# Shaping a minibinder for a Virgisporangium zinc-ribbon protein

The target is a zinc-ribbon 15 domain-containing protein from Virgisporangium, possibly just one domain of it. Its site lies mostly on strands, where aromatic and aliphatic side chains are bordered by polar and positively charged ones.

Target sequence: MILFGYRQSVKELARLMMQCRSCGMQGWQVVYRVLTWFTLFFIPVLPLWVSRKQQCGTCGITQKVSKEEADAMVAHAANAPRY

Starting sequence of the 83-residue helical binder: GEGPFSKKDAKAFLKIIKKMSEDEFKEAVKAVIKEAAAEEDEKDEVKKAIKNASKVYKFAKKAAEKDDEEAYAEFIEAIIEEL

Backbone model:
């Protein structure tokens, strides 16, 4: 009997201090990705897809974001002033 | 590196894939996608995942012939970069 399934791994991509679009409060907006794996005998062997999401650290609302939006947020976080 | 994926996992998978036909592997992947995609509702992601299953099967069979788990791991990392 072949055992197969899926599992997910999560990676934070960026975080930005900004006003939340949903709750209106200033707070961390965390962008992360969820990688879904096909597993055989509990071994992750084939990456299936990536979902990218943004979560407000203040209100907890989570919204799906495009690859382009996530990449833009990553770039914005990397270019923050350092003074 | 991606969380659960390792050289040890690649080696274990290559032993398993030696004994699987392409049809067996692809049917297992399709069954998992049907279950997992219910949360994502991603038609384009499903098509890509099935295409990658064929690529992964073919690469894994070749890597298994040479016991080359490092080549397999590098191939999987390249797939993740494209997702």

Every structure and binding outcome here is computed, not measured. Each variant is made from, and compared with, the best design so far. Mutations are always in the binder, and target residues are labelled as such.

## Helix 2 and the C-terminal end

Binder F25 rests on target F38, while the terminal L83 meets target P47, W49, V50 and R52. How does F25S/L83F alter the interaction?

Prediction: It is greatly diminished. No reliable bound arrangement emerges, so contacts cannot show which mutation is responsible.

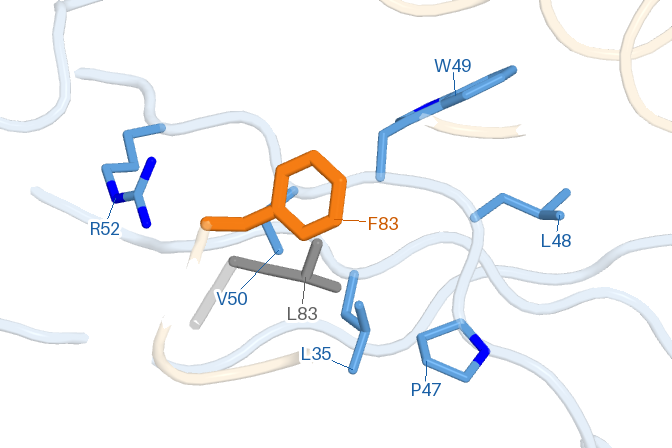
L83F is shown near target P47, W49 and V50, with the old side chain gray, the new one orange and target residues blue. Dashes in these pictures mark polar contacts in a single prediction; the text counts only contacts that most of the models share.

Binder A28 touches target F4 and F38, and I79 touches target P47. How does A28Y/I79M look for binding?

Prediction: Unremarkable, with binding about unchanged, so neither mutation is kept. Both positions retain their partners and Y28 also reaches target I2, suggesting spare room there.

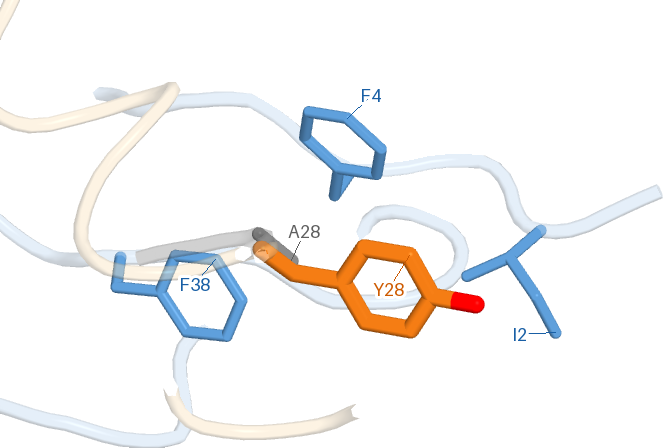
A28Y is shown with target I2, F4 and F38.

Binder A28 meets target F4 and F38, E40 meets target W49 and S51, A49 touches target L48, and A53 grazes target L46. Does A28I/E40F/A49V/A53W compromise binding?

Prediction: Yes, severely. The binder shifts, F40 lies against target Y6 and Q8 without the hydrogen bond to S51, and W53 finds no stable partner. The added bulk may not fit the original arrangement.

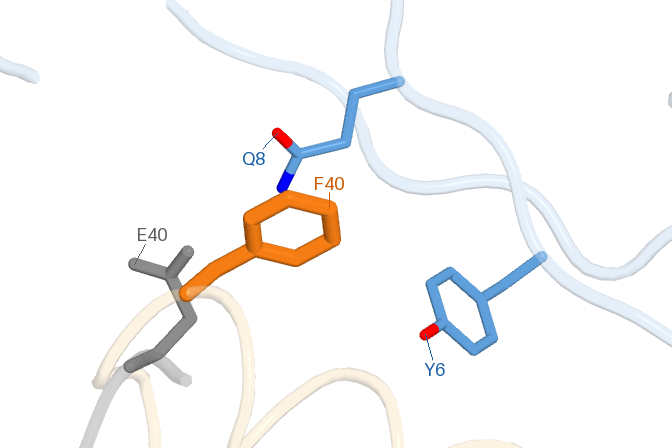
E40F is shown with target Y6 and Q8, the old binder overlaid on the new pose.

Binder A12 grazes target I43, V32 covers target F4, G5, Y6 and F38, E40 meets target W49 and S51, and I76 touches target W37 and P47. With A12L/V32I/E40D/I76V, is binding tightened or loosened?

Prediction: Loosened, by the look of it. The hydrophobic replacements keep their partners, but D40 disengages, perhaps because it is too short. Contacts elsewhere with target L46 and L48 also go, so the cause is uncertain.

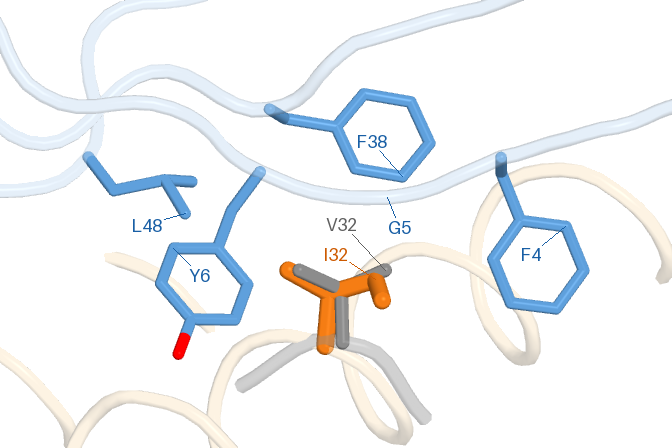
V32I is shown with target F4, G5, Y6 and F38.

Binder D9, on helix 1, touches target I43, and A28 sits against target F4 and F38. How does D9L/A28L alter the interaction?

Prediction: It is left essentially unaltered. L9 still touches target I43 and L28 adds target I2, while binder F5 leaves target W37. Extra hydrophobic surface here seems to bring no net benefit.

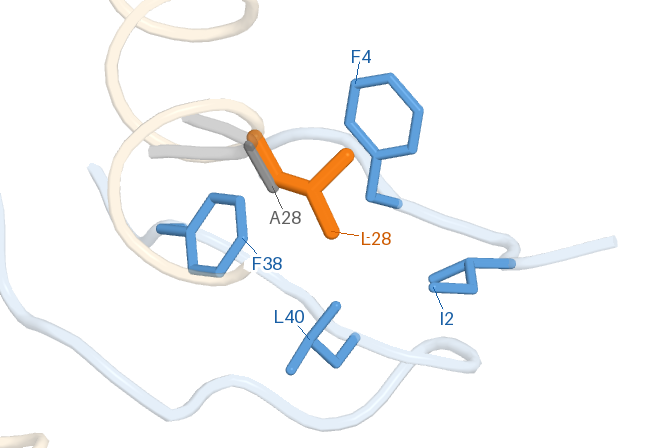
A28L is shown with target I2, F4 and F38.

Binder V29 touches target F38 and L46, V32 covers target F4 through Y6 and F38, A37 meets target W49, and I80 meets target L35, W37 and P47. How does V29I/V32L/A37G/I80V look for binding?

Prediction: Poor; binding deteriorates sharply. G37 loses its contact and, although the other replacements keep theirs, binder I33 leaves target L48 and W49. Larger side chains may displace helix 2, or glycine may weaken it.

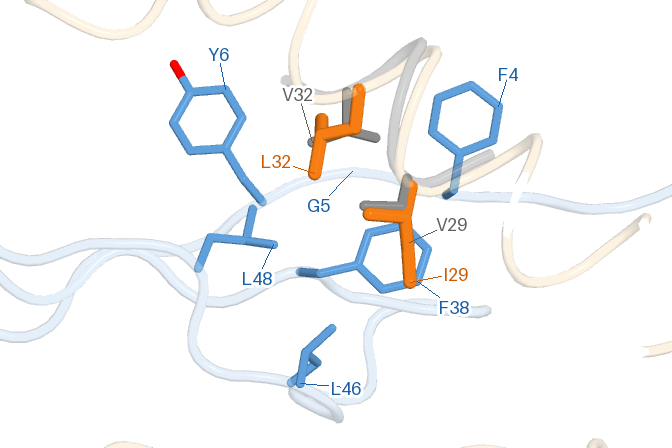
V32L and V29I are shown with target F4, Y6, F38 and L46.

Binder Y72 hydrogen-bonds to the backbone of target V45. L83 lies on target P47, W49 and V50, with a backbone hydrogen bond to R52. Does Y72R/L83Q compromise binding?

Prediction: Yes, heavily, and the starting design remains the best so far. R72 has no lasting contact, Q83 moves to target L35, and binder I79 leaves target P47. These polar replacements probably suit the hydrophobic surface poorly.

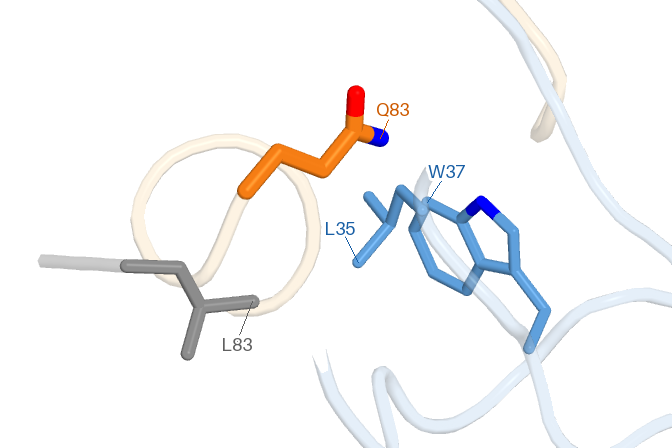
L83Q is shown with target L35 and W37, the old binder overlaid on the new pose.

## The N-terminal loop and the rim of the site

Binder G3 has no regular partner, and E45, on helix 3, leans on target W49. With G3D/E45K, is binding tightened or loosened?

Prediction: Tightened, by the look of it, and both mutations are carried forward. D3 hydrogen-bonds to target S9 and forms a salt bridge with target R33. K45 keeps target W49 and hydrogen-bonds to S51 and the V50 backbone. These polar links plausibly outweigh any repulsion from nearby target K64.

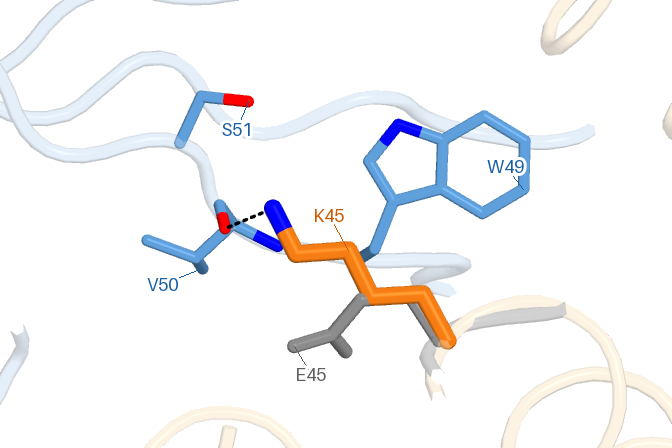
E45K is shown with target W49, V50 and S51.

Binder P4 touches target R7, S9, W37 and P44, F5 touches target W37, and D44 and K55 lack stable partners. How does P4H/F5L/D44E/K55I alter the interaction?

Prediction: It stays much the same, and the variant is set aside. H4 and L5 only brush the target, while E44 and I55 remain unengaged. The old loop contacts appear dispensable.

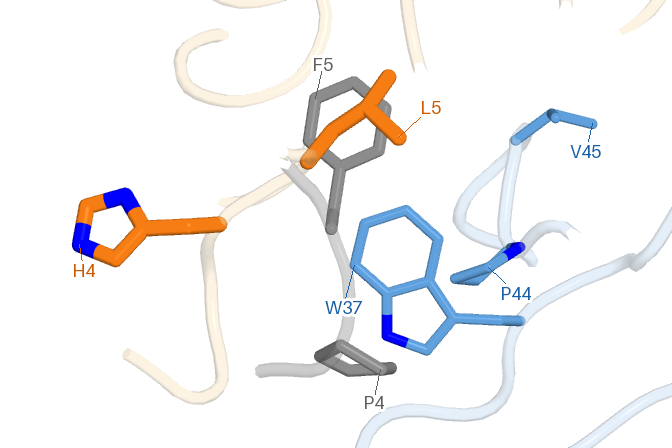
P4H and F5L are shown with target W37, P44 and V45, the old binder overlaid on the new pose.

Binder G1 grazes target V10, F5 touches target W37, A28 meets target F4 and F38, and E35 rests on target Y6. How does G1S/F5M/A28P/E35Q look for binding?

Prediction: Promising, as binding improves, making this the best design so far. M5 lies on target V45, P28 keeps target F4, and S1 and Q35 make no lasting contact. Binder E39 and E40 now hydrogen-bond to target Y6, while F25 draws away from target F38 and L40. Helix 2 may settle more favorably, but no single mutation can be credited.

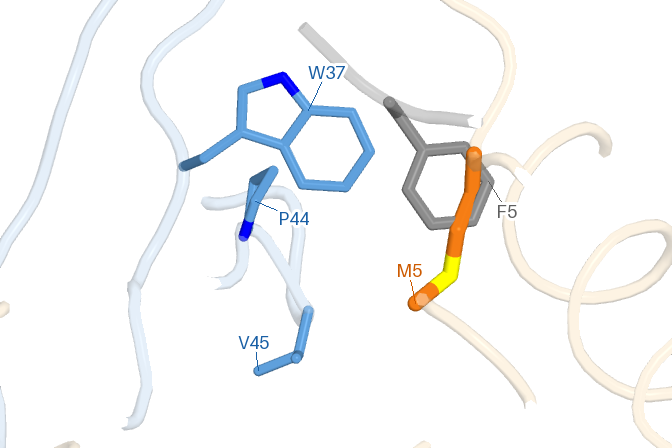
F5M is shown with target W37, P44 and V45.

## Helix 4 and the surroundings of target W49

Binder I76 covers target W37 and P47, and E82 skims target K67. Does I76T/E82K compromise binding?

Prediction: No, binding is about intact, though neither mutation is kept. T76 retains only target P47 and K82 has no firm partner, suggesting that the lost contacts matter little.

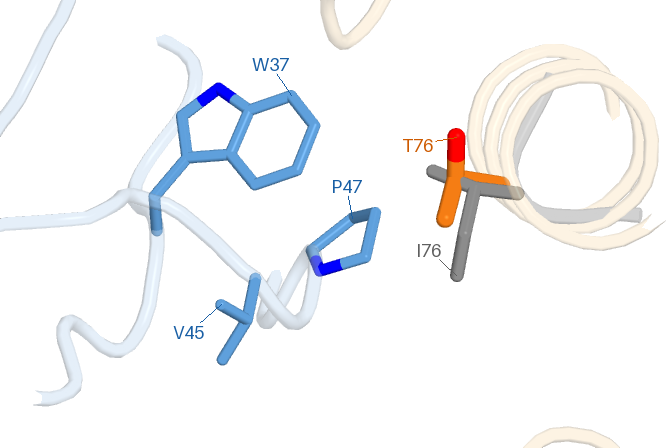
I76T is shown with target W37, V45 and P47.

Binder E42 meets target W49 and S51 and forms a salt bridge with target K64. L83 meets target P47, W49, V50 and R52. With E42K/L83K, is binding tightened or loosened?

Prediction: Loosened, it seems. Both lysines keep the old neighbors, but K42 now faces a like charge in target K64, and K83 brings charge to a hydrophobic patch. Either could be costly, as could binder E40 leaving target Y6.

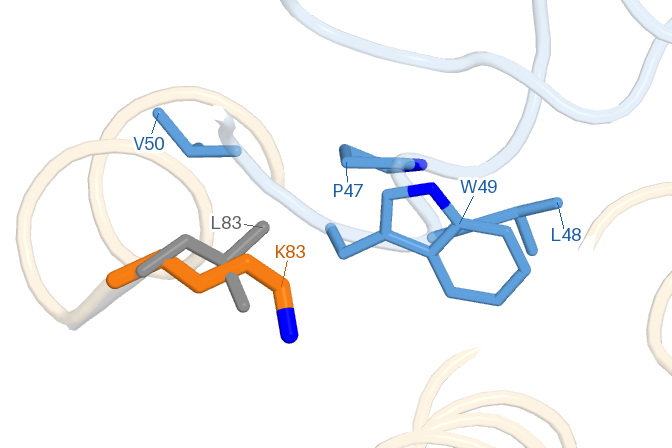
L83K is shown with target P47, W49 and V50.

Binder E40 hydrogen-bonds to target Y6 and Q8, and L83 occupies the patch around target P47. How does E40Q/L83F alter the interaction?

Prediction: It is effectively unaltered, so the variant is not adopted. Q40 hydrogen-bonds to target Q8, T36 and W49, and F83 adds target L35 and L48. This tolerance of phenylalanine points to F25S as the likelier problem in F25S/L83F, although the backgrounds differ.

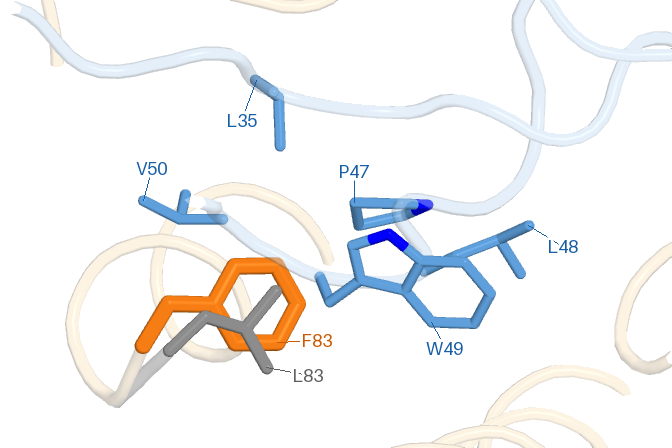
L83F is shown with target L35, P47, L48, W49 and V50.

## Helix 2 and the loops along the aromatic face

Binder M5 touches target V45, A36 sits against target Y6 and W49, and A53 and E82 graze target L46 and K67 respectively. How does M5P/A36Y/A53W/E82W look for binding?

Prediction: Poor, with binding much deteriorated. P5 moves to target W37, Y36 hydrogen-bonds to target Q8 and T36, and both tryptophans hardly engage. Binder E40 loses target Y6 and Q8, perhaps crowded out by Y36. W53 might also disturb the binder's fold.

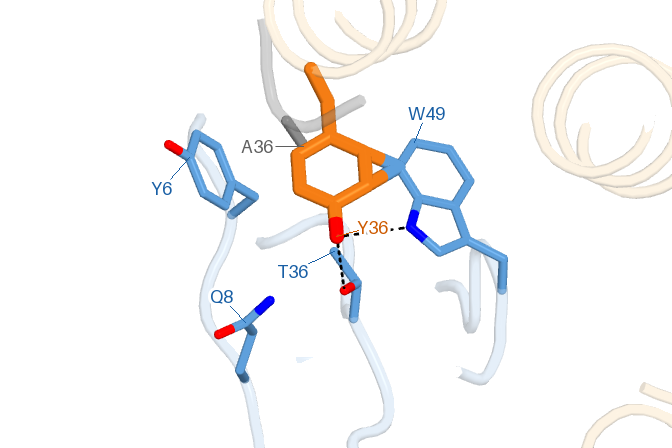
A36Y is shown with target Y6, Q8, T36 and W49.

Binder E2 touches target K11, E42 engages target W49, S51 and K64, and A37 and E81 skim target W49 and K67 respectively. Does E2P/A37G/E42D/E81D compromise binding?

Prediction: No, binding holds about level, and the best design so far stands. G37 and D81 remain marginal and D42 disengages, but P2 settles on target R7, S9, W37 and P44. Gains may offset losses, which include the hydrogen bonds to target Y6.

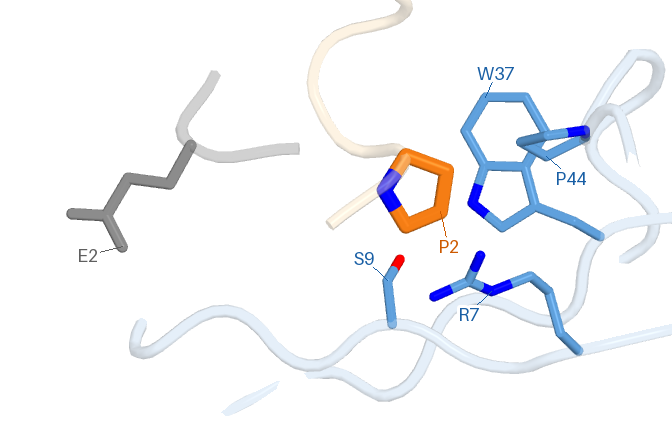
E2P is shown with target R7, S9, W37 and P44, the old binder overlaid on the new pose.

Binder F25 now only brushes target F38 and L46, and P28 rests on target F4. With F25L/P28R, is binding tightened or loosened?

Prediction: Apparently loosened. Both new residues reach target F38, but binder V29 leaves target L46 and E40 leaves target Y6. The old pair may help position helix 2.

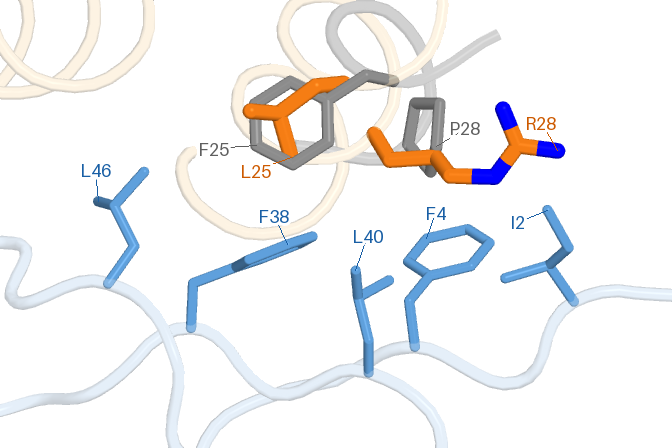
P28R and F25L are shown with target F4, F38 and L46.

## The whole interface

The best design overall carries G1S/G3D/F5M/A28P/E35Q/E45K. It is predicted to bind better than the start, with a confidently modelled interface.

Final sequence: SEDPMSKKDAKAFLKIIKKMSEDEFKEPVKAVIKQAAAEEDEKDKVKKAIKNASKVYKFAKKAAEKDDEEAYAEFIEAIIEEL

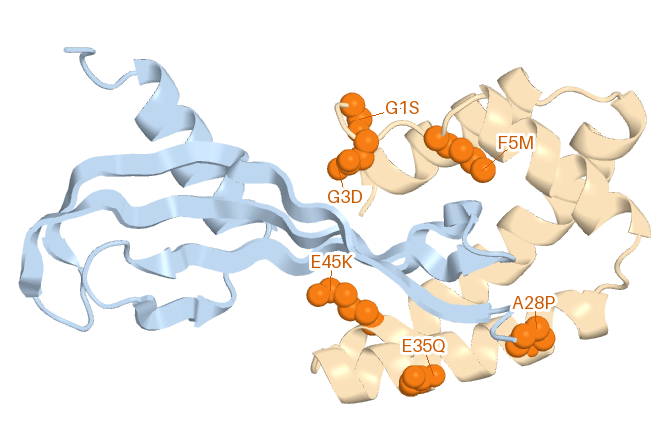
The final complex is shown with the target pale blue, the binder pale orange and side chains that differ from the start as orange spheres.

What does this target want from a binder?

The predictions favor a closely fitted hydrophobic center. On helix 2, modestly sized V29, V32, I33 and A36 cover target F4, Y6, F38, L46, L48 and W49. Binder F13 and I16 cover target L40, F41 and V45, while I76, I79, I80 and leucine or phenylalanine at 83 surround target P47. The models also favor retaining Y72, which hydrogen-bonds to the target backbone, and F25, whose role may be structural.

At the rim, they favor long polar side chains: glutamate or glutamine at 40, glutamate at 42 facing target K64, and lysine at 45. That lysine arrives together with D3, whose contacts do not persist in the final model. Positions 4, 5, 9, 28 and 76 allow some variety.

The predictions argue against extra bulk at 29, 32, 36 and 53, serine at 25, lysine at 42, arginine at 72 and polar residues at 83. Each warning is an inference from combined mutations, since none of these changes is tested alone.